The surface that this antibody Fv covered ran along a helix near the target's N-terminus, continued over the loop that follows it, and took in nearby pieces from later in the chain. It offered a mixture of small polar, hydrophobic and charged side chains. The target was a bacterial methylated-DNA-[protein]-cysteine S-methyltransferase DNA binding domain-containing protein, or possibly one domain of it. All structures and binding effects described here were computed, and none was measured.

Target sequence: MLSFKERVYTIVSSIPRGEILTYKQVARLAGGPRAYRAVGNILHRHTVATLPCHRVIRSDGSIGGYQWGKQKKKRLLLKEGVKV

Starting design: VH: EVQLLESGGGLVQPGGSLRLSCAASGFTFDVDIMSWVRQAPGKGLEWVSSIIVLVGLTYYADSVKGRFTISRDNSKNTLYLQMNSLRAEDTAVYYCARPYSSDIDYLHALDVWGQGTTVTVSS VL: QAVLTQPASLSASPGASASLTCTLRSGISVGRRDIYWYQQKPGSPPQYLLRYFSDSNKQQGSGVPSRFSGSKDASANAGILLISGLQSEDEADYYCMIAHFLEYVFGGGTKLTVL

A model of the two together, with the target as the first chain:
Amino acid sequence: MLSFKERVYTIVSSIPRGEILTYKQVARLAGGPRAYRAVGNILHRHTVATLPCHRVIRSDGSIGGYQWGKQKKKRLLLKEGVKV
Amino acid sequence: EVQLLESGGGLVQPGGSLRLSCAASGFTFDVDIMSWVRQAPGKGLEWVSSIIVLVGLTYYADSVKGRFTISRDNSKNTLYLQMNSLRAEDTAVYYCARPYSSDIDYLHALDVWGQGTTVTVSS
Amino acid sequence: QAVLTQPASLSASPGASASLTCTLRSGISVGRRDIYWYQQKPGSPPQYLLRYFSDSNKQQGSGVPSRFSGSKDASANAGILLISGLQSEDEADYYCMIAHFLEYVFGGGTKLTVL
């Protein structure tokens, strides 16, 4: 059985370019519907270079944190056609 | 090197059920997403269902929600489509499809297709 | 309104180019989407051709000739499959696809006739 962290990575990896999910949506899909702050911590600390964690935002539509800063996250989303 | 082979199609009456199978052979790697796509006679391609294999997360076209169930037996490297409450409009060739690898750039490219299995729903 | 709209048919001469369009529904911007293209010949399963997001982010399918290429027309909100140097074996049905809200959506397909 995959750990919660592994389930989070798998779900986030599946987000297509130009789409987004919220931390709450990722948490629910990973089987921990109240663990959305844990999702944020997992994605902030990740070491997988190709993981598209910039495609995960807050449920109010705000960008949220990013391992390499909010401005880089905003630029990546804008390159993918997502306005935040 | 990776081959997909669908089976389980046939003639069935409306309201009936069938289970389709998609067996993988050759050297295979785990992939994140596997899919069923169908094509009615003389018509275009219609996506039916996908599964994110490692977490068992499933997605369905509106036309089949509540009637079809996608699943995978990882120990047998086999994808299934359980089809219940079949209707005439479900008549089609059913393909299974997947990306060649789980690399992020390939993840949604349906690069590997089976030959298809035919489902006919008729009184 | 269909999510992806393709013309039902297109004809072109051998040696010429064909430009196949895939128009996205209002509310879905082509700039936000990878556009996937598939070729299907009678009696065969579809074959993946290529993915196009931008000139710096695209992928050719294995064994697909370089005369097949992708682009986008932002003003028309459309993906484009360009087939140059048309050959008789390019006569086929062509489908576009996107991943939309974690679901796949195909266009209705274009039958390309080479005359």

Numbering is sequential along each chain and follows no antibody scheme. Binder residues are marked heavy-chain or light-chain, and all others belong to the target. Each variant was made from, and compared with, the best design so far, called the reference.

With heavy-chain L54G, in CDR-H2, the binder was predicted to bind the target more readily. The leucine had only grazed target L2 and T10, and the glycine kept just a marginal contact with L2. Meanwhile heavy-chain V31 came to rest against T10. Removing a bulky side chain that contributed little probably let the neighbouring loop settle onto the helix. This variant became the reference.

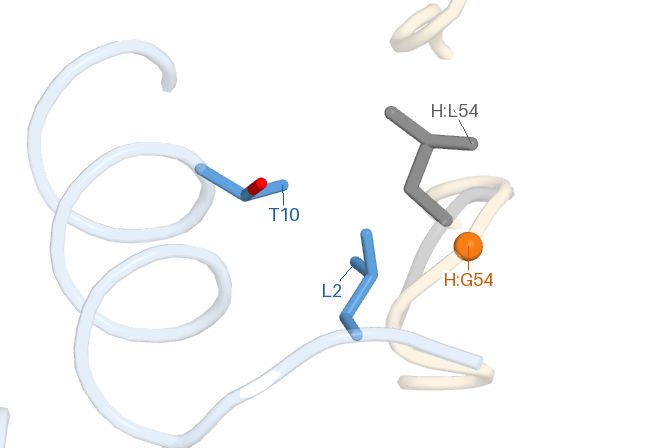
Heavy-chain L54G beside target L2 and T10, with the old side chain in gray, the new residue in orange and target residues in blue. In every panel, a dashed line is a polar contact in that particular model; some don't hold up in repeat predictions, and the text doesn't count them.

Light-chain F53L, in CDR-L2, amounted to a large downgrade in predicted binding. The phenylalanine had lain against target R17 and E80, whereas the leucine variant could not be placed reliably on the target. A flat ring can cover the long side chain of an arginine, and a smaller, branched leucine may have been unable to do the same.

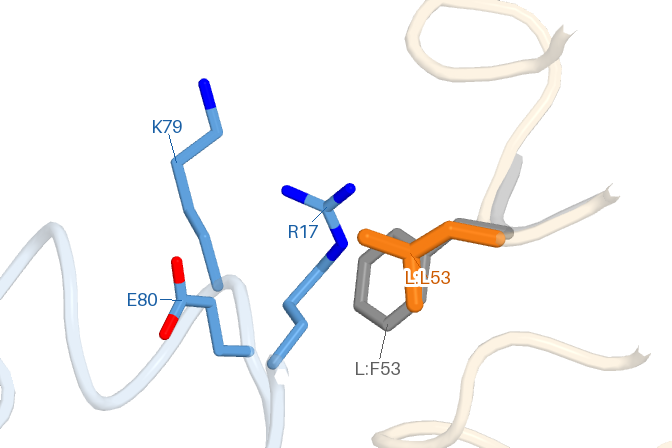
Light-chain F53L laid onto the earlier design's pose, with target R17, K79 and E80.

Heavy-chain V31S, in CDR-H1, was expected to be highly detrimental to binding. The valine had supplied the newly gained packing against target T10, and with serine no dependable complex emerged. Threonine carries a methyl group that suits a small hydrophobic partner, so the shorter, polar serine presumably gave up useful nonpolar contact.

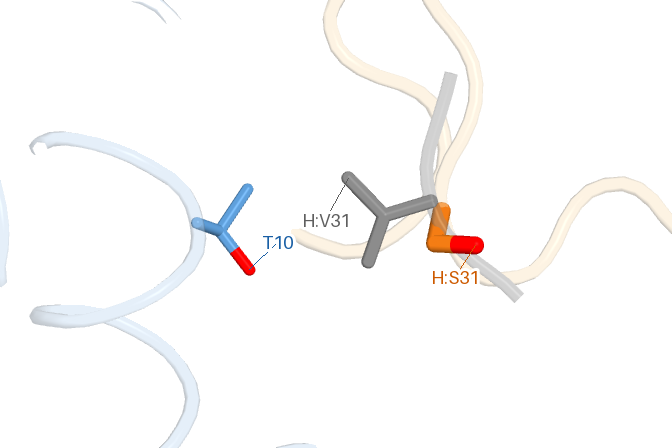
Heavy-chain V31S laid onto the earlier design's pose, with target T10.

As a variant of the reference, heavy-chain H108F was modelled as a much weaker binder. This CDR-H3 histidine had hydrogen-bonded to the backbone of target S14 while leaning on P16. The variant's position on the target was uncertain. Phenylalanine keeps an aromatic ring but has no ring nitrogen, which suggested that the hydrogen bond mattered, although the larger ring may also have fitted poorly.

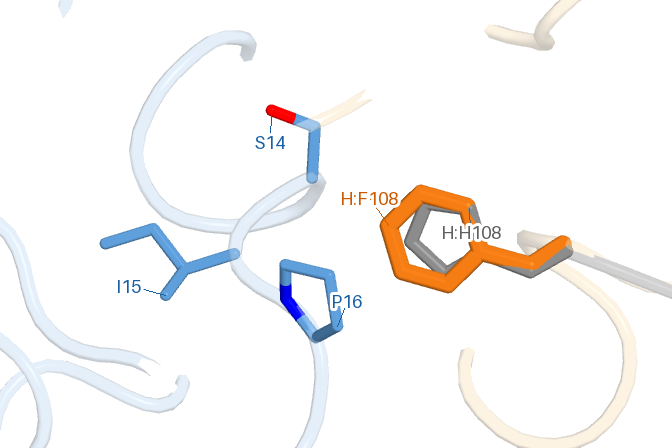
Heavy-chain H108F laid onto the earlier design's pose, with target S14, I15 and P16.

Also in CDR-H3, heavy-chain I104P raised predicted binding greatly. In the reference the isoleucine had packed only against target P52, but the proline nestled among S13, T50 and P52, bridging the helix and a separate loop. Its compact ring probably fitted this spot better and may also have stiffened CDR-H3. The mutation was carried forward alongside heavy-chain L54G.

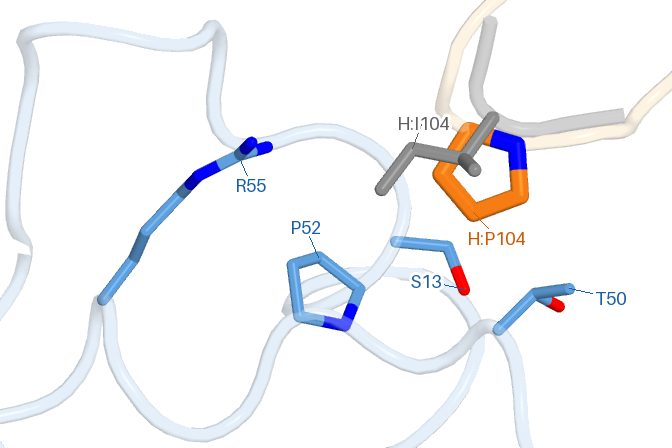
Heavy-chain I104P with target S13, T50, P52 and R55.

The heavy-chain G54D variant was computed to bind far less tightly than this new reference. Glycine had merely brushed target L2, and the aspartate variant yielded no trustworthy arrangement of the complex. With so little direct contact to lose, the likelier cost lay in adding a side chain, here a charged one, where space was limited.

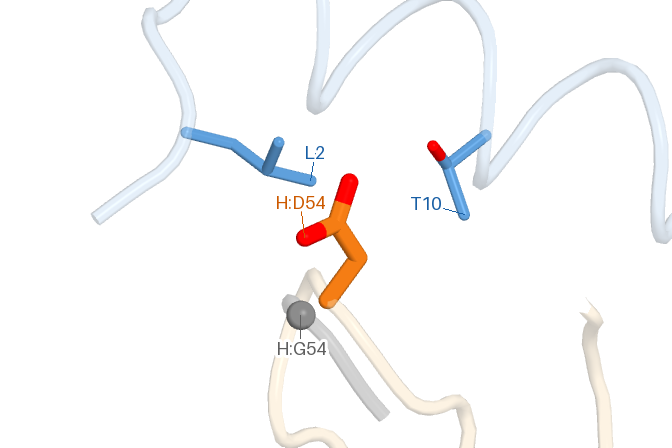
Heavy-chain G54D laid onto the earlier design's pose, with target L2 and T10.

Carrying light-chain G31A, in CDR-L1, the binder was predicted to engage the target far less readily. The glycine had made only glancing contact with target E80, and the alanine variant had no well-defined binding mode. The contacts did not explain so large an effect. One possibility was that the loop needed a backbone conformation that only glycine adopts easily.

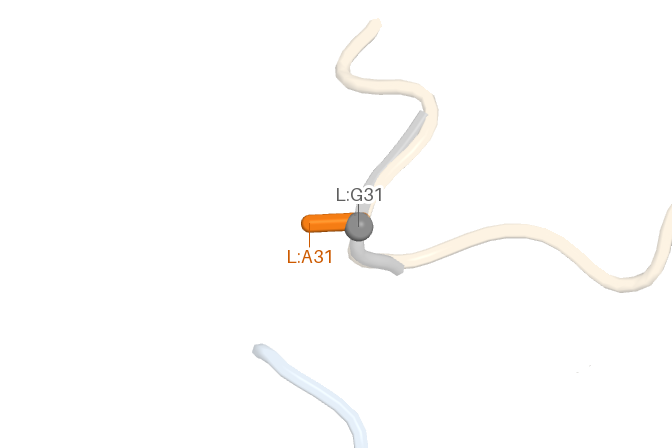
Light-chain G31A laid onto the earlier design's pose, with no target residue close enough to be drawn.

Heavy-chain P104T counted as a steep downgrade in modelled binding. The proline had fitted against target S13, T50 and P52, while the threonine variant could not be positioned with confidence. Like the earlier isoleucine, threonine branches at its beta carbon and lacks a ring to restrain the backbone. Both fared much worse than proline, pointing to ring shape or rigidity as the useful property.

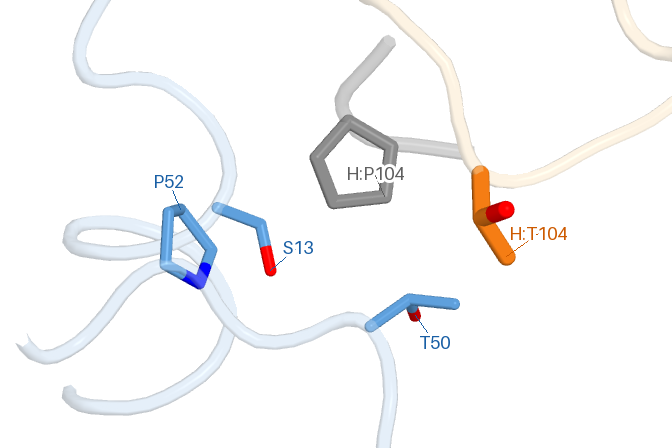
Heavy-chain P104T laid onto the earlier design's pose, with target S13, T50 and P52.

Relative to the reference, heavy-chain G54W was predicted to be very harmful to binding. Where glycine had just reached target L2, tryptophan left the complex without a reliable structure. A large ring might in principle have covered that leucine, but there was apparently no room for it. Aliphatic, acidic and aromatic residues had now all trailed glycine, which implicated size or backbone geometry more than polarity.

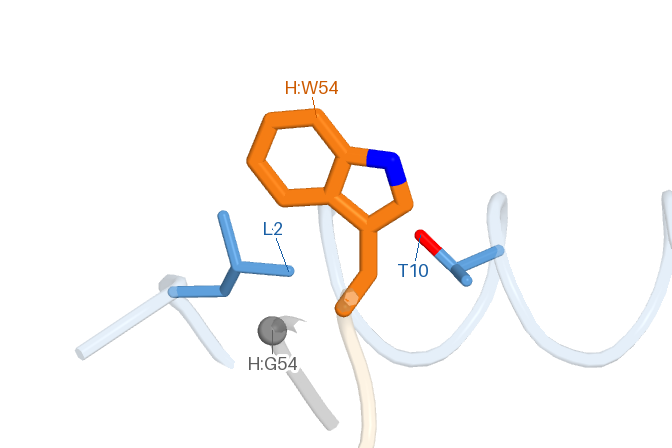
Heavy-chain G54W laid onto the earlier design's pose, with target L2 and T10.

Light-chain F53Y made a far weaker predicted binder than the reference. The phenylalanine had rested on target R17 and E80, and although tyrosine adds only a hydroxyl, its contacts could not be established. That hydroxyl may have been crowded, or buried without a partner. Together with the leucine result, this suggested a site closely matched to an unsubstituted phenyl ring.

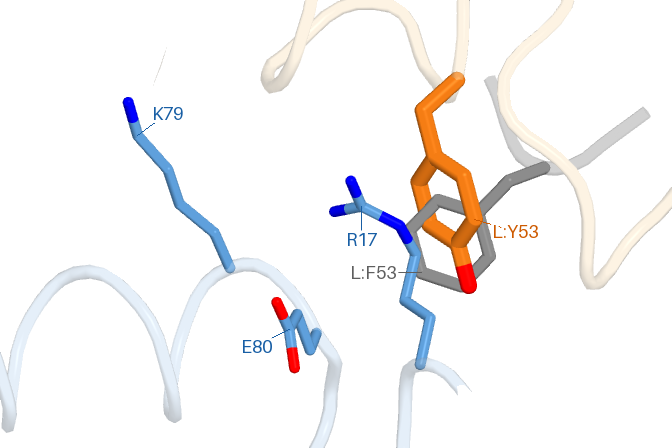
Light-chain F53Y with target R17, K79 and E80.

In CDR-L1, light-chain R32K lowered computed binding sharply. The arginine had hydrogen-bonded to the backbone of target G18 and lain against G81, and the lysine variant found no convincing placement. Since the positive charge was conserved, charge alone seemed insufficient. Glycines leave their backbone accessible, and the flat guanidinium group of arginine can both cover such a surface and donate hydrogen bonds to it in ways that lysine reproduces poorly.

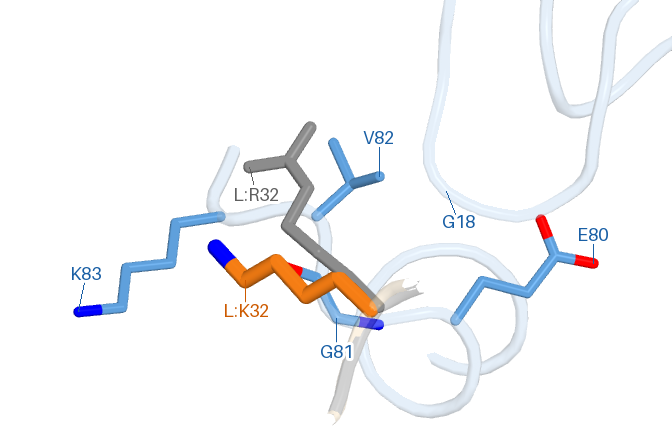
Light-chain R32K laid onto the earlier design's pose, with target G18, E80, G81, V82 and K83.

The light-chain H100R variant, altered in CDR-L3, was expected to hold the target much less tightly. The histidine had both packed against and hydrogen-bonded to target E19. Arginine can form a salt bridge with glutamate, yet no credible complex was obtained. It may have been too long for the space, and light-chain R33 had already offered E19 a positive partner in the starting design.

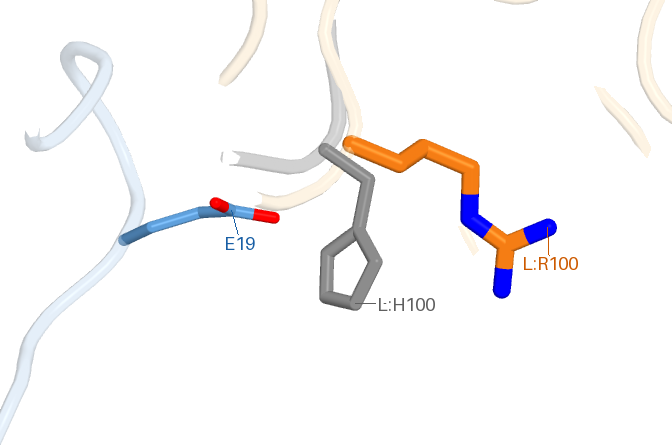
Light-chain H100R laid onto the earlier design's pose, with target E19.

With light-chain F101K, at the next position, the binder was modelled as binding far less readily. The phenylalanine had sat in a largely hydrophobic patch formed by target S14, I15, L21 and L29, while its backbone hydrogen-bonded to E19. Lysine made no lasting contact with the target. The binder also shifted, and light-chain H100 lost both its hydrogen bond and its packing with E19. The ring therefore appeared to anchor CDR-L3, a role for which a flexible, charged side chain was poorly suited.

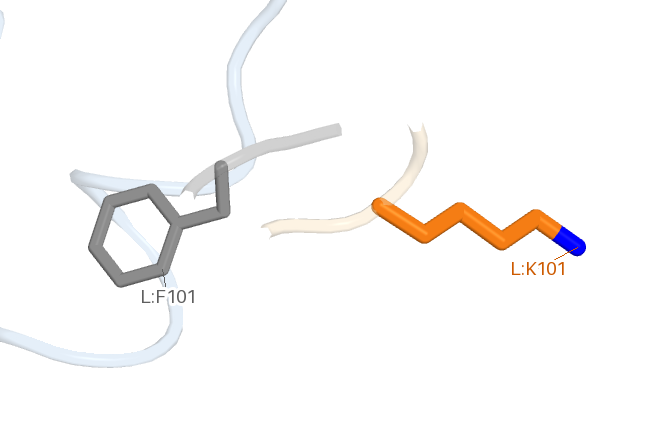
Light-chain F101K with the old binder laid onto the new pose and no target residue close enough to be drawn.

Heavy-chain G54L, which restored the starting residue, was a major downgrade in predicted binding. Unlike the glycine, which had only skimmed target L2, the leucine packed against R7. However, heavy-chain V55 and heavy-chain L57 both lost their contact with target I11. The side chain seemed to prop CDR-H2 away from the helix, gaining a contact of its own at the expense of its neighbours' hydrophobic packing.

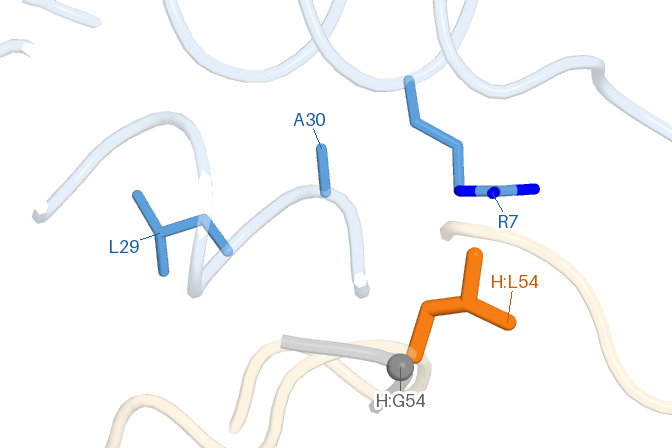
Heavy-chain G54L with the old binder laid onto the new pose, showing target R7, L29 and A30.

Heavy-chain D32P, in CDR-H1, was predicted to be beneficial for binding. The aspartate had made no consistent contact with the target, whereas the proline packed against T10. Its nonpolar ring plausibly suited the threonine methyl group and may have helped hold the loop in shape. This mutation was kept.

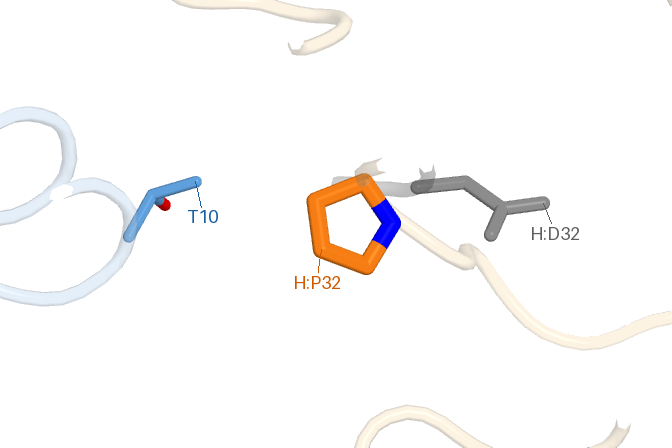
Heavy-chain D32P with target T10.

The best design overall thus combined heavy-chain L54G, I104P and D32P with an unchanged light chain. It was predicted to bind far better than the start, and its interface was modelled with confidence.

Final design: VH: EVQLLESGGGLVQPGGSLRLSCAASGFTFDVPIMSWVRQAPGKGLEWVSSIIVGVGLTYYADSVKGRFTISRDNSKNTLYLQMNSLRAEDTAVYYCARPYSSDPDYLHALDVWGQGTTVTVSS VL: QAVLTQPASLSASPGASASLTCTLRSGISVGRRDIYWYQQKPGSPPQYLLRYFSDSNKQQGSGVPSRFSGSKDASANAGILLISGLQSEDEADYYCMIAHFLEYVFGGGTKLTVL

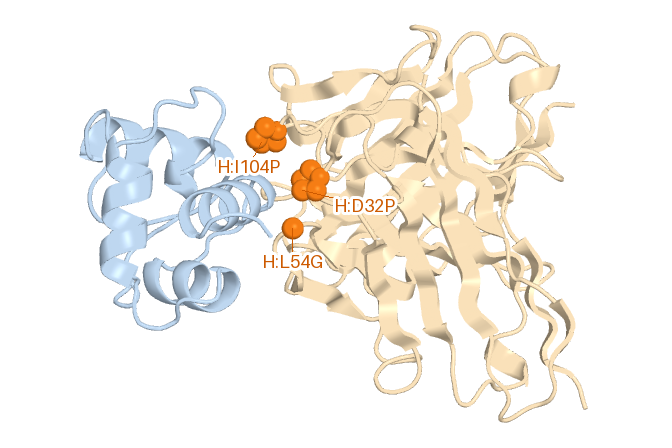
The whole final complex, with the target in pale blue, the binder in pale orange and side chains that differ from the start as orange spheres.

Along the target helix, the predictions favoured close packing by compact, nonpolar residues. Heavy-chain P32 met T10, heavy-chain V55 and heavy-chain L57 covered I11, and heavy-chain P104 fitted among S13, T50 and P52. Glycine was preferred at heavy-chain position 54, probably because it let its neighbours approach. Valine was preferred to serine at heavy-chain position 31, although its packing against T10 was no longer evident in the final complex.

Around the following target loop, the predictions favoured precise shapes and hydrogen bonds: heavy-chain H108 at the S14 backbone, light-chain H100 at E19, and light-chain R32 at the backbones of G18 and G81, with light-chain G31 beside it. Phenyl rings served best at light-chain F53, against R17 and E80, and at light-chain F101, on the patch around I15, L21 and L29. Salt bridges from light-chain D34 and heavy-chain D105 to R17, and from light-chain R33 to E19, also featured in the final model, though no variant tested them. The predictions argued against adding side chains at either glycine, putting polar or charged residues at the nonpolar contacts, and assuming that a conservative exchange, such as phenylalanine to tyrosine or arginine to lysine, would be harmless.